# Substitutions in a nanobody against a PCRF domain-containing protein

The target is a PCRF domain-containing protein from Chloroflexota, and the binder is a nanobody; residues are numbered sequentially along each chain.

Target sequence: MSSDDMLDQVQHYRSIVATYEQLRQEINKLLMKYGGGTENMPAEDLQRYRKLAHERDEIASEMRWLEQQLLDDDNEV

Starting nanobody: EVQLVESGGGVVQPGGSLRLSCAASGSILSDFLMAWYRQAPGKQRELVALILAKGRTDSADSVKGRFTISRVNAKDTVYLQMNSLRPEDTALYYCYMFNFGTLLFSDYWGQGTLVTVSS

Co-folded model of the target and the binder:
């Protein structure tokens, strides 16, 4: 891996961690508006919750992938 | 809950050398990186060099070949050996630690050590 790739990957990782934390906060705010769960959510907010949860899970997967690239130098390429 | 203590900054002539140290203490996780950033007057803070927990290193093109980051084996102390110093290397140098693998935002900064390169 070139030296530019590693510095770039670290900077990218730090930025998506911030996005992950923002999504977590928005999801939590939505849940607390309806008592901590989804059973009392109107259909519009339930759809928004599902979209946010999907985006959070996508970012979490990207975070795990970047962690593997940066921490596991025994991986075959 | 992690503390970073820097040392080794000072005044040096162009072409000279300095060695910065950063000691990390506290609740340190096994999957982390340590790094040096610097900030010159009027400039944005920039990543200068990094070292991963397993020892891989990298440095910015502007310092490549002149600066070397290293770590004492099994210790949470990193060094930045700075050779062939130039006036444009004058900056506050910050030690930095970032934890991976927790999905929790967890980073730490030292207070900075000043490096002045002047004739």
């Amino acid at each position: 891996m070139s030296s530019d790739d590693m510095l770039d990957q670290v900077q990218h990782y730090r930025s998506i961690v911030a996005t992950y934390e923002q999504l977590r906060q928005e999801i939590n705010k939505l849940l607390m508006k309806y008592g901590g769960g989804t059973e009392n959510m109107p259909a519009e907010d339930l759809q928004r919750y599902r979209k946010l949860a999907h985006e959070r899970d996508e970012i979490a997967s990207e975070m795990r992938w970047l962690e593997q690239q940066l921490l596991d130098d025994d991986n075959e390429v | 809950e992690v503390q970073l203590v820097e040392s080794g900054g000072g005044v040096v002539q162009p072409g000279g050398s300095l060695r910065l140290s950063c000691a990390a203490s506290g609740s340190i996780l096994s999957d982390f990186l340590m790094a040096w950033y610097r900030q010159a007057p009027g400039k944005q803070r920039e990543l200068v060099a990094l070292i991963l927990a397993k020892g891989r290193t990298d440095s910015a093109d502007s310092v490549k070949g002149r600066f070397t980051i290293s770590r004492v084996n099994a210790k949470d102390t990193v060094y930045l050996q700075m050779n062939s110093l130039r006036p444009e290397d004058t900056a506050l140098y910050y030690c930095y630690m970032f934890n991976f693998g927790t999905l929790l935002f967890s980073d730490y900064w030292g207070q900075g050590t000043l490096v002045t390169v002047s004739s």

Every structure and every binding outcome here is a computed estimate, and only experiments could confirm it.

## Asparagine in place of Leu104, tyrosine in place of Phe105

Both residues sit in CDR3 of the nanobody. What happens when they become asparagine and tyrosine?

Predicted affinity stays level, so neither substitution is carried forward. Leu104 only grazes the target's Glu21 and Arg24, and Asn104 loses even that. Phe105 rests on the target's Val17; Tyr105 keeps this contact and adds Tyr20 and Met63. The gain and the loss may offset each other, since tyrosine keeps the aromatic ring while asparagine gives up a greasy side chain.

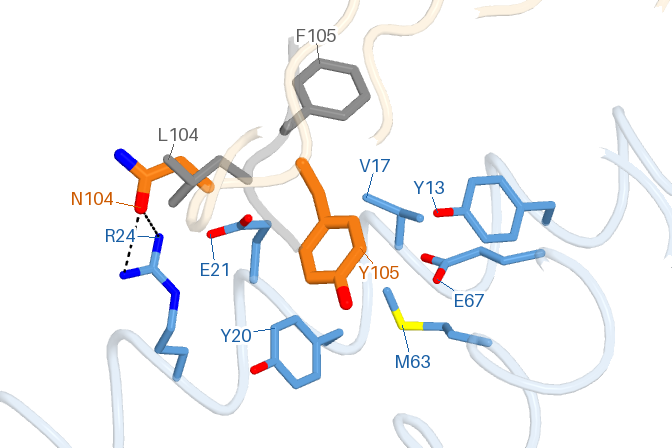
Asparagine in place of Leu104 and tyrosine in place of Phe105, near the target's Val17, Tyr20 and Met63, with the old side chains gray, the new ones orange and the target's residues blue. Each close-up shows one of several predicted models, with close polar atoms joined by dashes; the discussion ignores those that don't recur across predictions.

## Leucine in place of Asp58, tyrosine in place of Ser59, alanine in place of Phe105

Now CDR2 changes at two neighboring positions, and Phe105 in CDR3 shrinks to alanine. Does the interface hold?

This mutant is predicted to bind worse, and the starting design remains the running best. Before the change, Asp58 lies against the target's Met6 and Leu7, Ser59 grazes Ser3 and Leu7, and Phe105 covers Val17. The mutant has no reliably modelled placement, so its new contacts can't be read. Alanine is much smaller than phenylalanine and probably covers Val17 less well, but the three substitutions can't be separated.

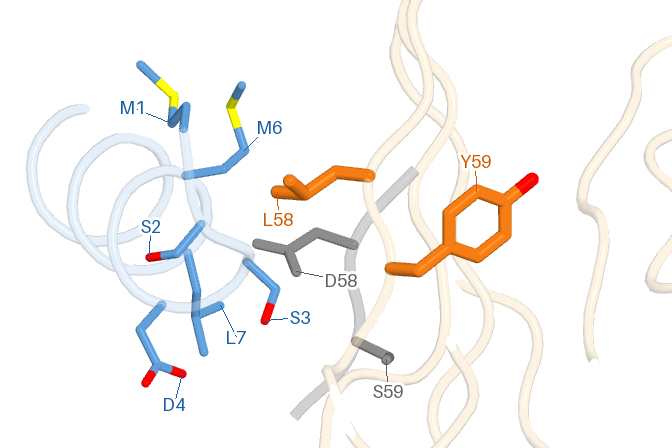
Leucine in place of Asp58 and tyrosine in place of Ser59, near the target's Ser3, Asp4, Met6 and Leu7.

## Arginine in place of Asp31, leucine in place of Phe98, tyrosine in place of Phe105

Asp31 is in CDR1; the other two positions are in CDR3. What does this trio do?

Computed binding goes up, and all three substitutions join the running best. Asp31 touches the target's Leu71. Arg31 keeps that contact and adds a salt bridge with the target's Asp73, as expected when a positive side chain replaces a negative one beside an acid. Leu98 still rests on the target's Tyr13, and Tyr105 on Val17. The new salt bridge is the clearest gain, though the three changes arrive together.

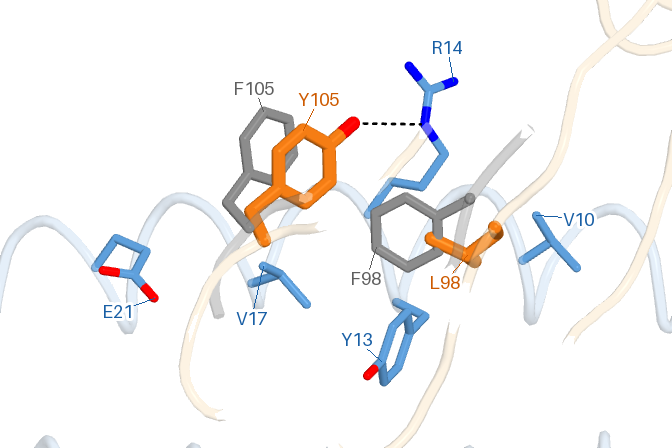
Leucine in place of Phe98 and tyrosine in place of Phe105, near the target's Tyr13, Arg14 and Val17.

## Asparagine in place of Leu52, tryptophan in place of Tyr96

One substitution makes a greasy CDR2 residue polar; the other enlarges an aromatic one in CDR3. Which way does binding move?

The modelled interface improves, and both substitutions are kept. Leu52 lies against the target's Met6 and Leu70. Asn52 stays on Met6 and gains hydrogen bonds to Leu70's backbone and to Asp72. Tyr96 has a hydrogen bond to the target's Arg14; Trp96 gives that up but covers both Val10 and Arg14. A polar side chain plausibly suits the exposed backbone and acid near position 52, while the larger ring offers more surface at position 96. Their shares of the gain are unknown.

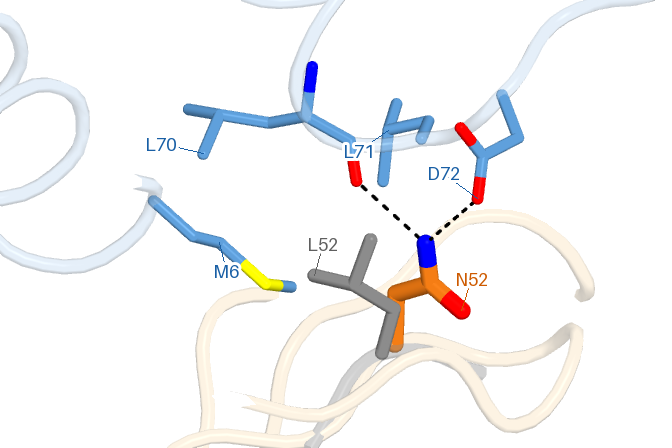
Asparagine in place of Leu52, near the target's Met6, Leu70 and Asp72.

## Aspartate in place of Lys54, arginine in place of Thr57, isoleucine in place of Leu104

The first two positions are in CDR2, the third in CDR3. What follows from reversing the charge at 54 while changing the other two?

The mutant is predicted to bind more weakly, and the running best stands. Lys54 has a hydrogen bond to the backbone of the target's Asp72 and a salt bridge with Asp74. Asp54 only brushes Leu71 and Asp72. This stretch of the target is acidic, so a negative side chain probably meets repulsion there. Arg57 touches Met6 as faintly as Thr57 did, and Ile104 gains only light contacts.

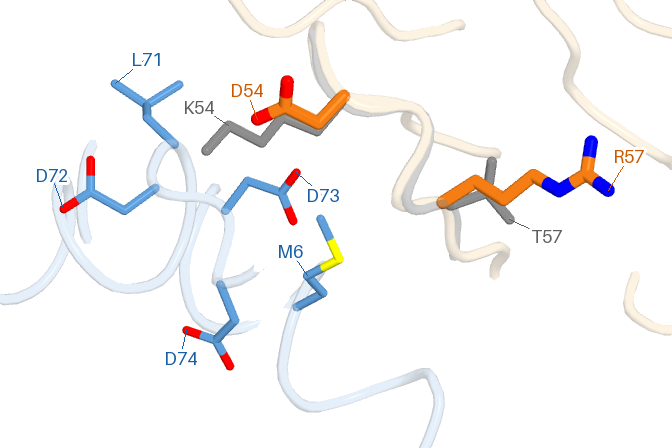
Aspartate in place of Lys54 and arginine in place of Thr57, near the target's Met6, Leu71, Asp72 and Asp74.

## Valine in place of Arg31, leucine in place of Phe32, lysine in place of Leu103

Two CDR1 residues and one CDR3 residue change. Can greasy side chains at 31 and 32 serve as well as the present pair?

Predicted affinity falls sharply, and nothing is carried forward. Val31 loses both the contact with the target's Leu71 and the salt bridge with Asp73. Leu32 does settle on Leu71, but Asn52 loses its hydrogen bond to Asp72. Lys103 finds no lasting partner. Valine has no charge to offer Asp73, a likely part of the drop, though not one isolated here.

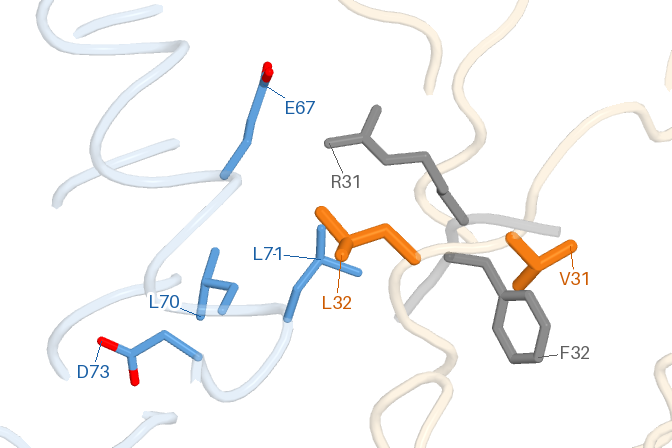
Valine in place of Arg31 and leucine in place of Phe32, near the target's Leu70, Leu71 and Asp73.

## Serine in place of Leu50, arginine in place of Trp96, histidine in place of Leu104

Here a CDR2 leucine becomes small and polar, while CDR3 gains an arginine and a histidine. How does the mutant fare?

It is predicted to bind far worse, leaving the running best unchanged. Leu50 had covered the target's Met6 and Val10, and Trp96 had covered Val10 and Arg14. The mutant's placement can't be modelled with confidence, so there are no new contacts to interpret. One likely problem is charge: Arg96 would bring a second positive side chain toward the target's Arg14.

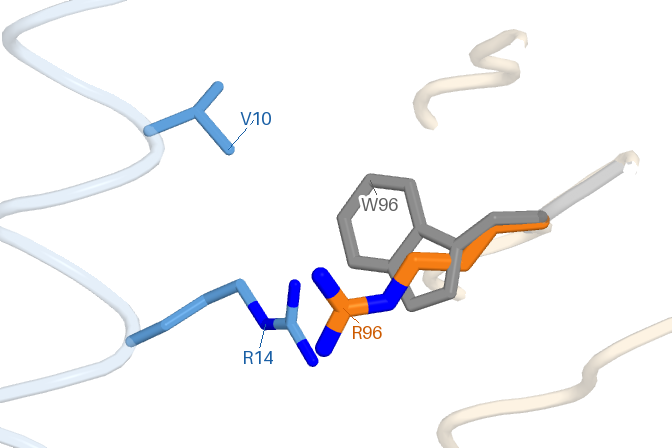
Arginine in place of Trp96, laid onto the earlier design's pose, near the target's Val10 and Arg14.

## Asparagine in place of Phe32, isoleucine in place of Gly101, glycine in place of Leu104

CDR1 loses an aromatic ring, and in CDR3 one glycine disappears as another appears. Is this trade worthwhile?

Computed binding goes up, and all three substitutions enter the running best. Asn32 grazes the target's Leu71 just as Phe32 did, and Ile101 lightly meets Glu67. Gly104 makes a hydrogen bond through its own backbone to the target's Tyr13, where Leu104 had no lasting contact. Glycine's lack of a side chain may make room for this. Phe100 also reaches Leu70, and Tyr105 reaches Tyr13. The gain belongs to the set.

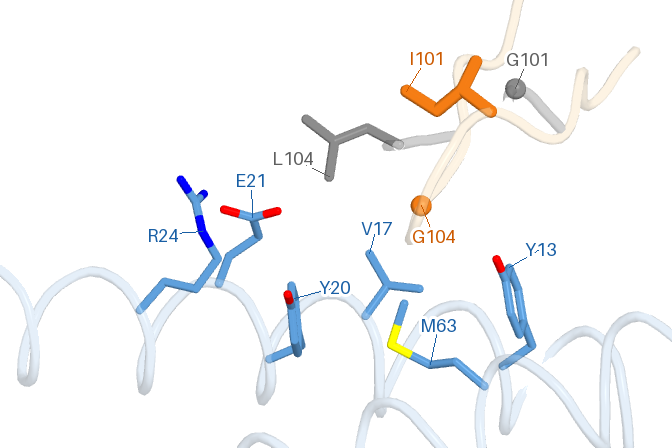
Glycine in place of Leu104 and isoleucine in place of Gly101, near the target's Tyr13, Val17 and Tyr20.

## Aspartate in place of Ser59, valine in place of Leu98

Ser59 lies at the edge of CDR2, and Leu98 is in CDR3. What do these two modest changes do?

The mutant is predicted to bind worse, so both are dropped. Asp59 touches the target's Asp4 and Leu7 as lightly as Ser59 did. Val98 loses the slight contact Leu98 had with Val10 and Arg14, perhaps because it is smaller. Elsewhere, Phe100 leaves Leu70, and Gly104 loses its backbone hydrogen bond to Tyr13. The contacts don't show which substitution is responsible.

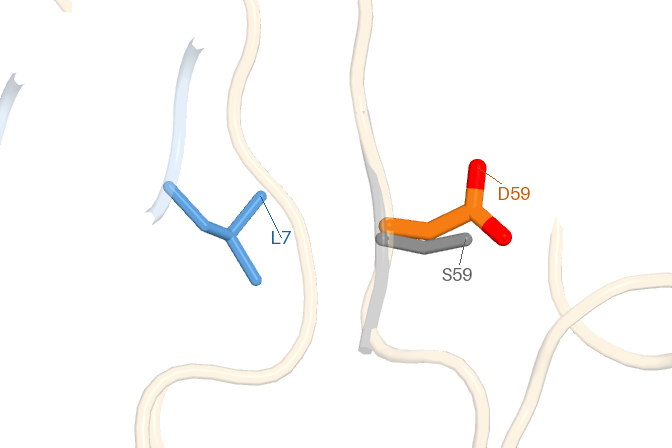
Aspartate in place of Ser59, near the target's Leu7.

## Serine in place of Leu103, threonine in place of Gly104, tryptophan in place of Tyr105

Three consecutive CDR3 residues change at once. Does a larger ring at 105 make up for the changes beside it?

Predicted affinity falls, and the running best is kept. Leu103 had rested on the target's Tyr20; Ser103 makes no lasting contact. Thr104 lacks the backbone hydrogen bond to Tyr13. Tyr105 had touched Tyr13, Arg14 and Val17, with a hydrogen bond to Arg14, whereas Trp105 keeps Val17 and adds only Met63. Serine is probably too small and polar to replace leucine against Tyr20, but the three losses come as a package.

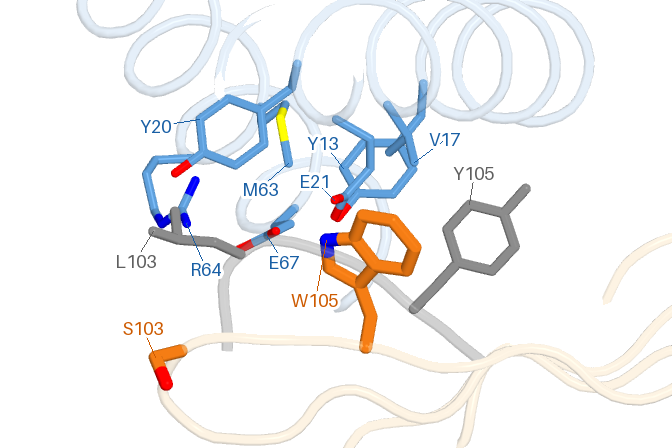
Tryptophan in place of Tyr105 and serine in place of Leu103, near the target's Tyr13, Val17, Tyr20 and Met63.

## Tyrosine in place of Leu33, phenylalanine in place of Leu103

Aromatic rings replace leucines in CDR1 and CDR3. Do larger side chains mean a stronger interface?

No: the mutant is predicted to bind more weakly, and neither ring is kept. Yet both make more contacts. Tyr33 adds the target's Met6 and a hydrogen bond to Leu70's backbone, and Phe103 spreads over Tyr20, Ala60, Met63 and Arg64. Meanwhile Arg31 loses its salt bridges with Glu67 and Asp73, and Asn52 its hydrogen bond to Leu70's backbone. The added bulk may disturb these neighbors.

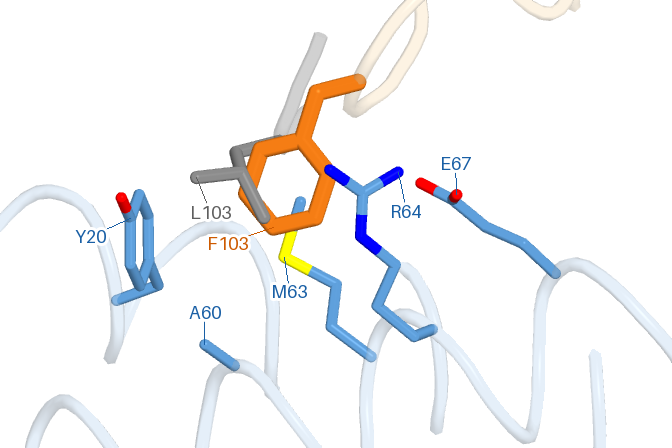
Phenylalanine in place of Leu103, near the target's Tyr20, Ala60, Met63 and Arg64.

## Arginine in place of Asp58, leucine in place of Asp107

Asp58 in CDR2 sits near a like charge, the target's Asp4. Does reversing its charge help, when Asp107 in CDR3 also becomes leucine?

The modelled interface deteriorates, and both aspartates stay. Arg58 does form a salt bridge with Asp4, but it gives up the hydrogen bonds Asp58 made to the backbone of Met6 and Leu7. Leu107 loses the salt bridge with the target's Arg14, as an uncharged side chain must. That loss may outweigh the new salt bridge, though the pair can't be split.

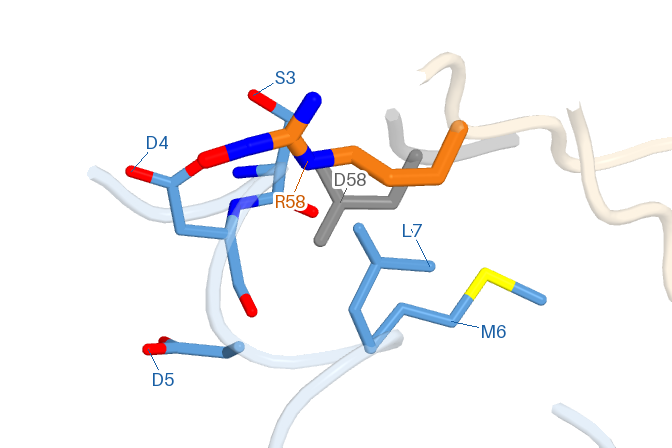
Arginine in place of Asp58, near the target's Ser3, Asp4, Met6 and Leu7.

## Tyrosine in place of Thr57, proline in place of Thr102

Thr57, in CDR2, only grazes the target, and Thr102, in CDR3, has no lasting contact with it. Can changes here matter?

The mutant is predicted to bind better, and both substitutions are carried forward. Tyr57 touches the target's Met6 as lightly as Thr57 did, and Pro102 still meets nothing. Asp58 even loses its hydrogen bonds to the backbone of Met6 and Leu7. The contacts therefore don't explain the predicted gain.

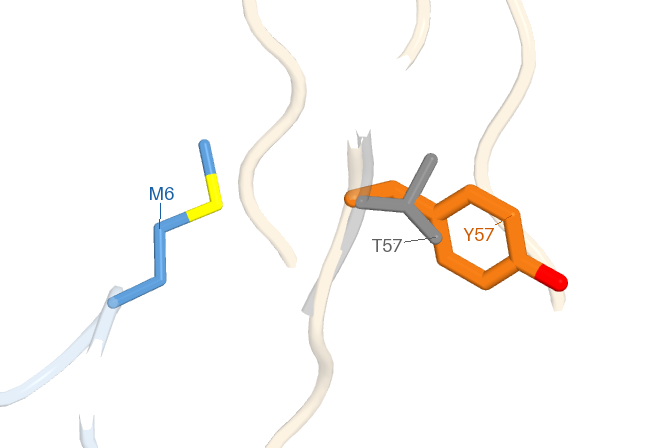
Tyrosine in place of Thr57, near the target's Met6.

## Serine in place of Leu50, arginine in place of Gly104

Serine returns at position 50, this time with arginine at 104 in CDR3. What is the result?

Computed binding goes down by a large margin, and the running best is unchanged. Leu50 had rested firmly on the target's Met6, Leu7 and Val10; Ser50 only skims them. Arg104 lacks the backbone hydrogen bond Gly104 made to Tyr13. Serine is likely too small and polar for this greasy patch, but arginine's share is unknown.

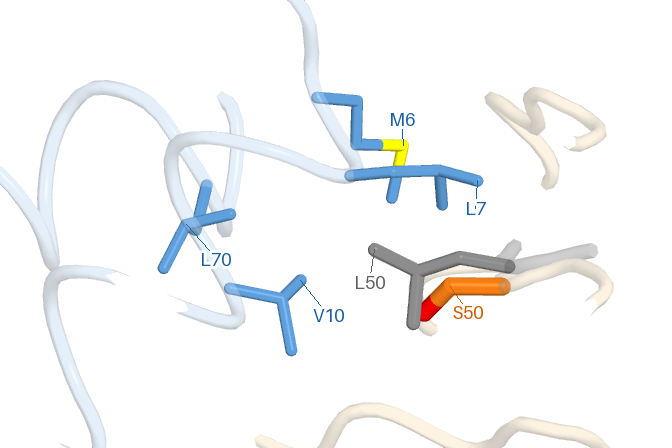
Serine in place of Leu50, near the target's Met6, Leu7 and Val10.

## Isoleucine in place of Leu33, serine in place of Tyr57, threonine in place of Pro102

Position 102 goes back to threonine, position 57 becomes serine, and Leu33 in CDR1 takes a branched relative. Does the interface tolerate it?

It is predicted to bind worse, so all three are left behind. Ile33 keeps the target's Leu70 but loses Val10, perhaps because its differently shaped side chain fits less well. Ser57 grazes Met6 as before, and Thr102 touches nothing. The result can't be pinned on any one change.

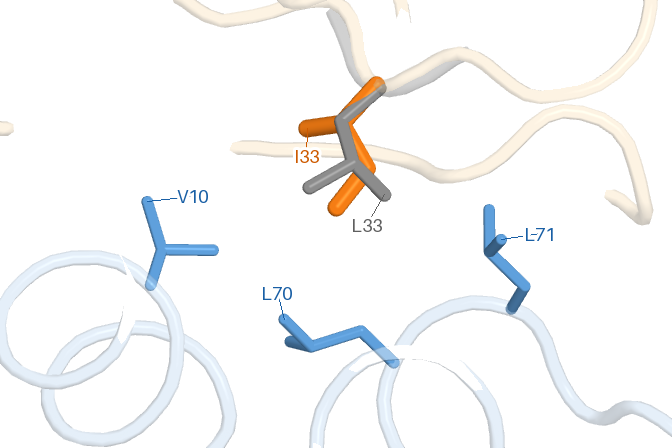
Isoleucine in place of Leu33, near the target's Val10 and Leu70.

## Arginine in place of Phe100, tryptophan in place of Tyr105

Phe100 and Tyr105 are both CDR3 aromatics. What if one becomes charged and the other larger?

Predicted affinity drops steeply, and neither substitution is kept. Phe100 had spanned the target's Tyr13, Glu67, Leu70 and Leu71. Arg100 gains a salt bridge with Glu67 but leaves the other three. Trp105 picks up hydrogen bonds to Tyr13 and Glu67 while losing Arg14 and Val17. A charged side chain probably can't replace a greasy ring over the leucines.

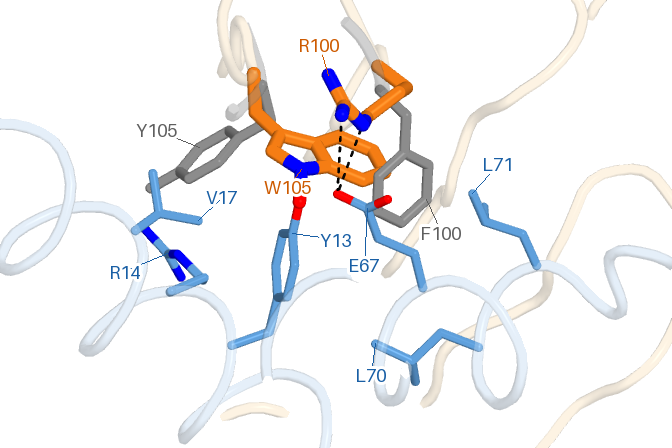
Tryptophan in place of Tyr105 and arginine in place of Phe100, near the target's Tyr13, Arg14, Glu67, Leu70 and Leu71.

## Tyrosine in place of Trp96, serine in place of Gly104

Position 96 returns to tyrosine, and Gly104 gains a small side chain. Is either change harmless?

Together they are not: the mutant is predicted to bind much more weakly, and the running best holds. Tyr96 regains a hydrogen bond to the target's Arg14 but no longer covers Val10, perhaps because its ring is smaller. Ser104 keeps the backbone hydrogen bond to Tyr13. Tyr105, however, loses its hydrogen bond to Arg14.

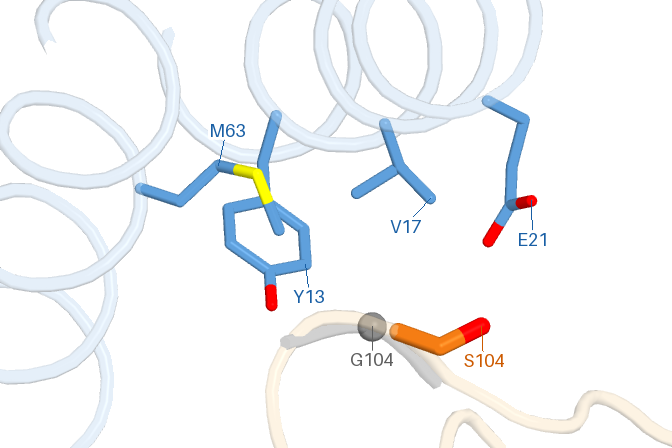
Serine in place of Gly104, near the target's Tyr13, Val17 and Met63.

## Phenylalanine in place of Leu33, glycine in place of Ser59, arginine in place of Gly104

A ring comes into CDR1, Ser59 loses its side chain, and Gly104 gains a long, charged one. Where does this lead?

The modelled interface deteriorates badly, and nothing is carried forward. Phe33 keeps the target's Val10 and Leu70 and adds Met6, while Gly59 grazes Leu7 as Ser59 did. Arg104 swaps the backbone hydrogen bond to Tyr13 for glancing contacts, and Phe100 loses Leu70. Arginine's bulk may be at fault, but these contacts alone don't account for so large a fall.

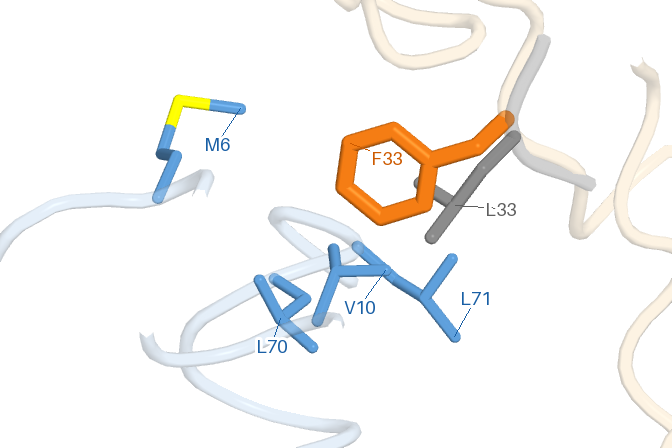
Phenylalanine in place of Leu33, near the target's Met6, Val10 and Leu70.

## The best design and what this target wants

The overall best is the mutant that brought in Tyr57 and Pro102, on top of all the substitutions kept before it. It is predicted to bind far better than the starting nanobody.

Best nanobody: EVQLVESGGGVVQPGGSLRLSCAASGSILSRNLMAWYRQAPGKQRELVALINAKGRYDSADSVKGRFTISRVNAKDTVYLQMNSLRPEDTALYYCWMLNFIPLGYSDYWGQGTLVTVSS

Over the target's greasy surface, the predictions favor leucine at 33 and 50, tryptophan at 96 and phenylalanine at 100. Tyrosine, isoleucine and phenylalanine at 33 all come with weaker predicted binding, as does serine at 50 in both attempts. Leucine at 103 also outlasts lysine, serine and phenylalanine. More contact is not always better.

Near the target's acidic stretch, the predictions favor positive or polar side chains: arginine at 31, asparagine at 52 and lysine at 54. Aspartate at 54 and valine at 31 both appear in mutants predicted to be weaker. Toward the target's Arg14, the predictions favor aspartate at 107 and tyrosine at 105, where mutants with alanine or tryptophan fare worse. They also favor leaving Asp58 alone, despite the like charge nearby.

At 104, glycine is favored, and bulky arginine is best avoided. The substitutions at 57 and 102 raise predicted affinity as a pair, for reasons the contacts don't show. All these substitutions were tried in company, so each lesson is a lean, not a proof.

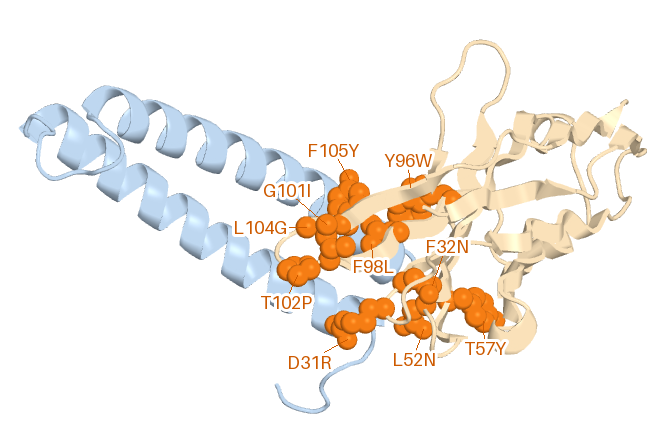
The whole final complex, with the target in pale blue, the nanobody in pale orange and the side chains that differ from the start as orange spheres.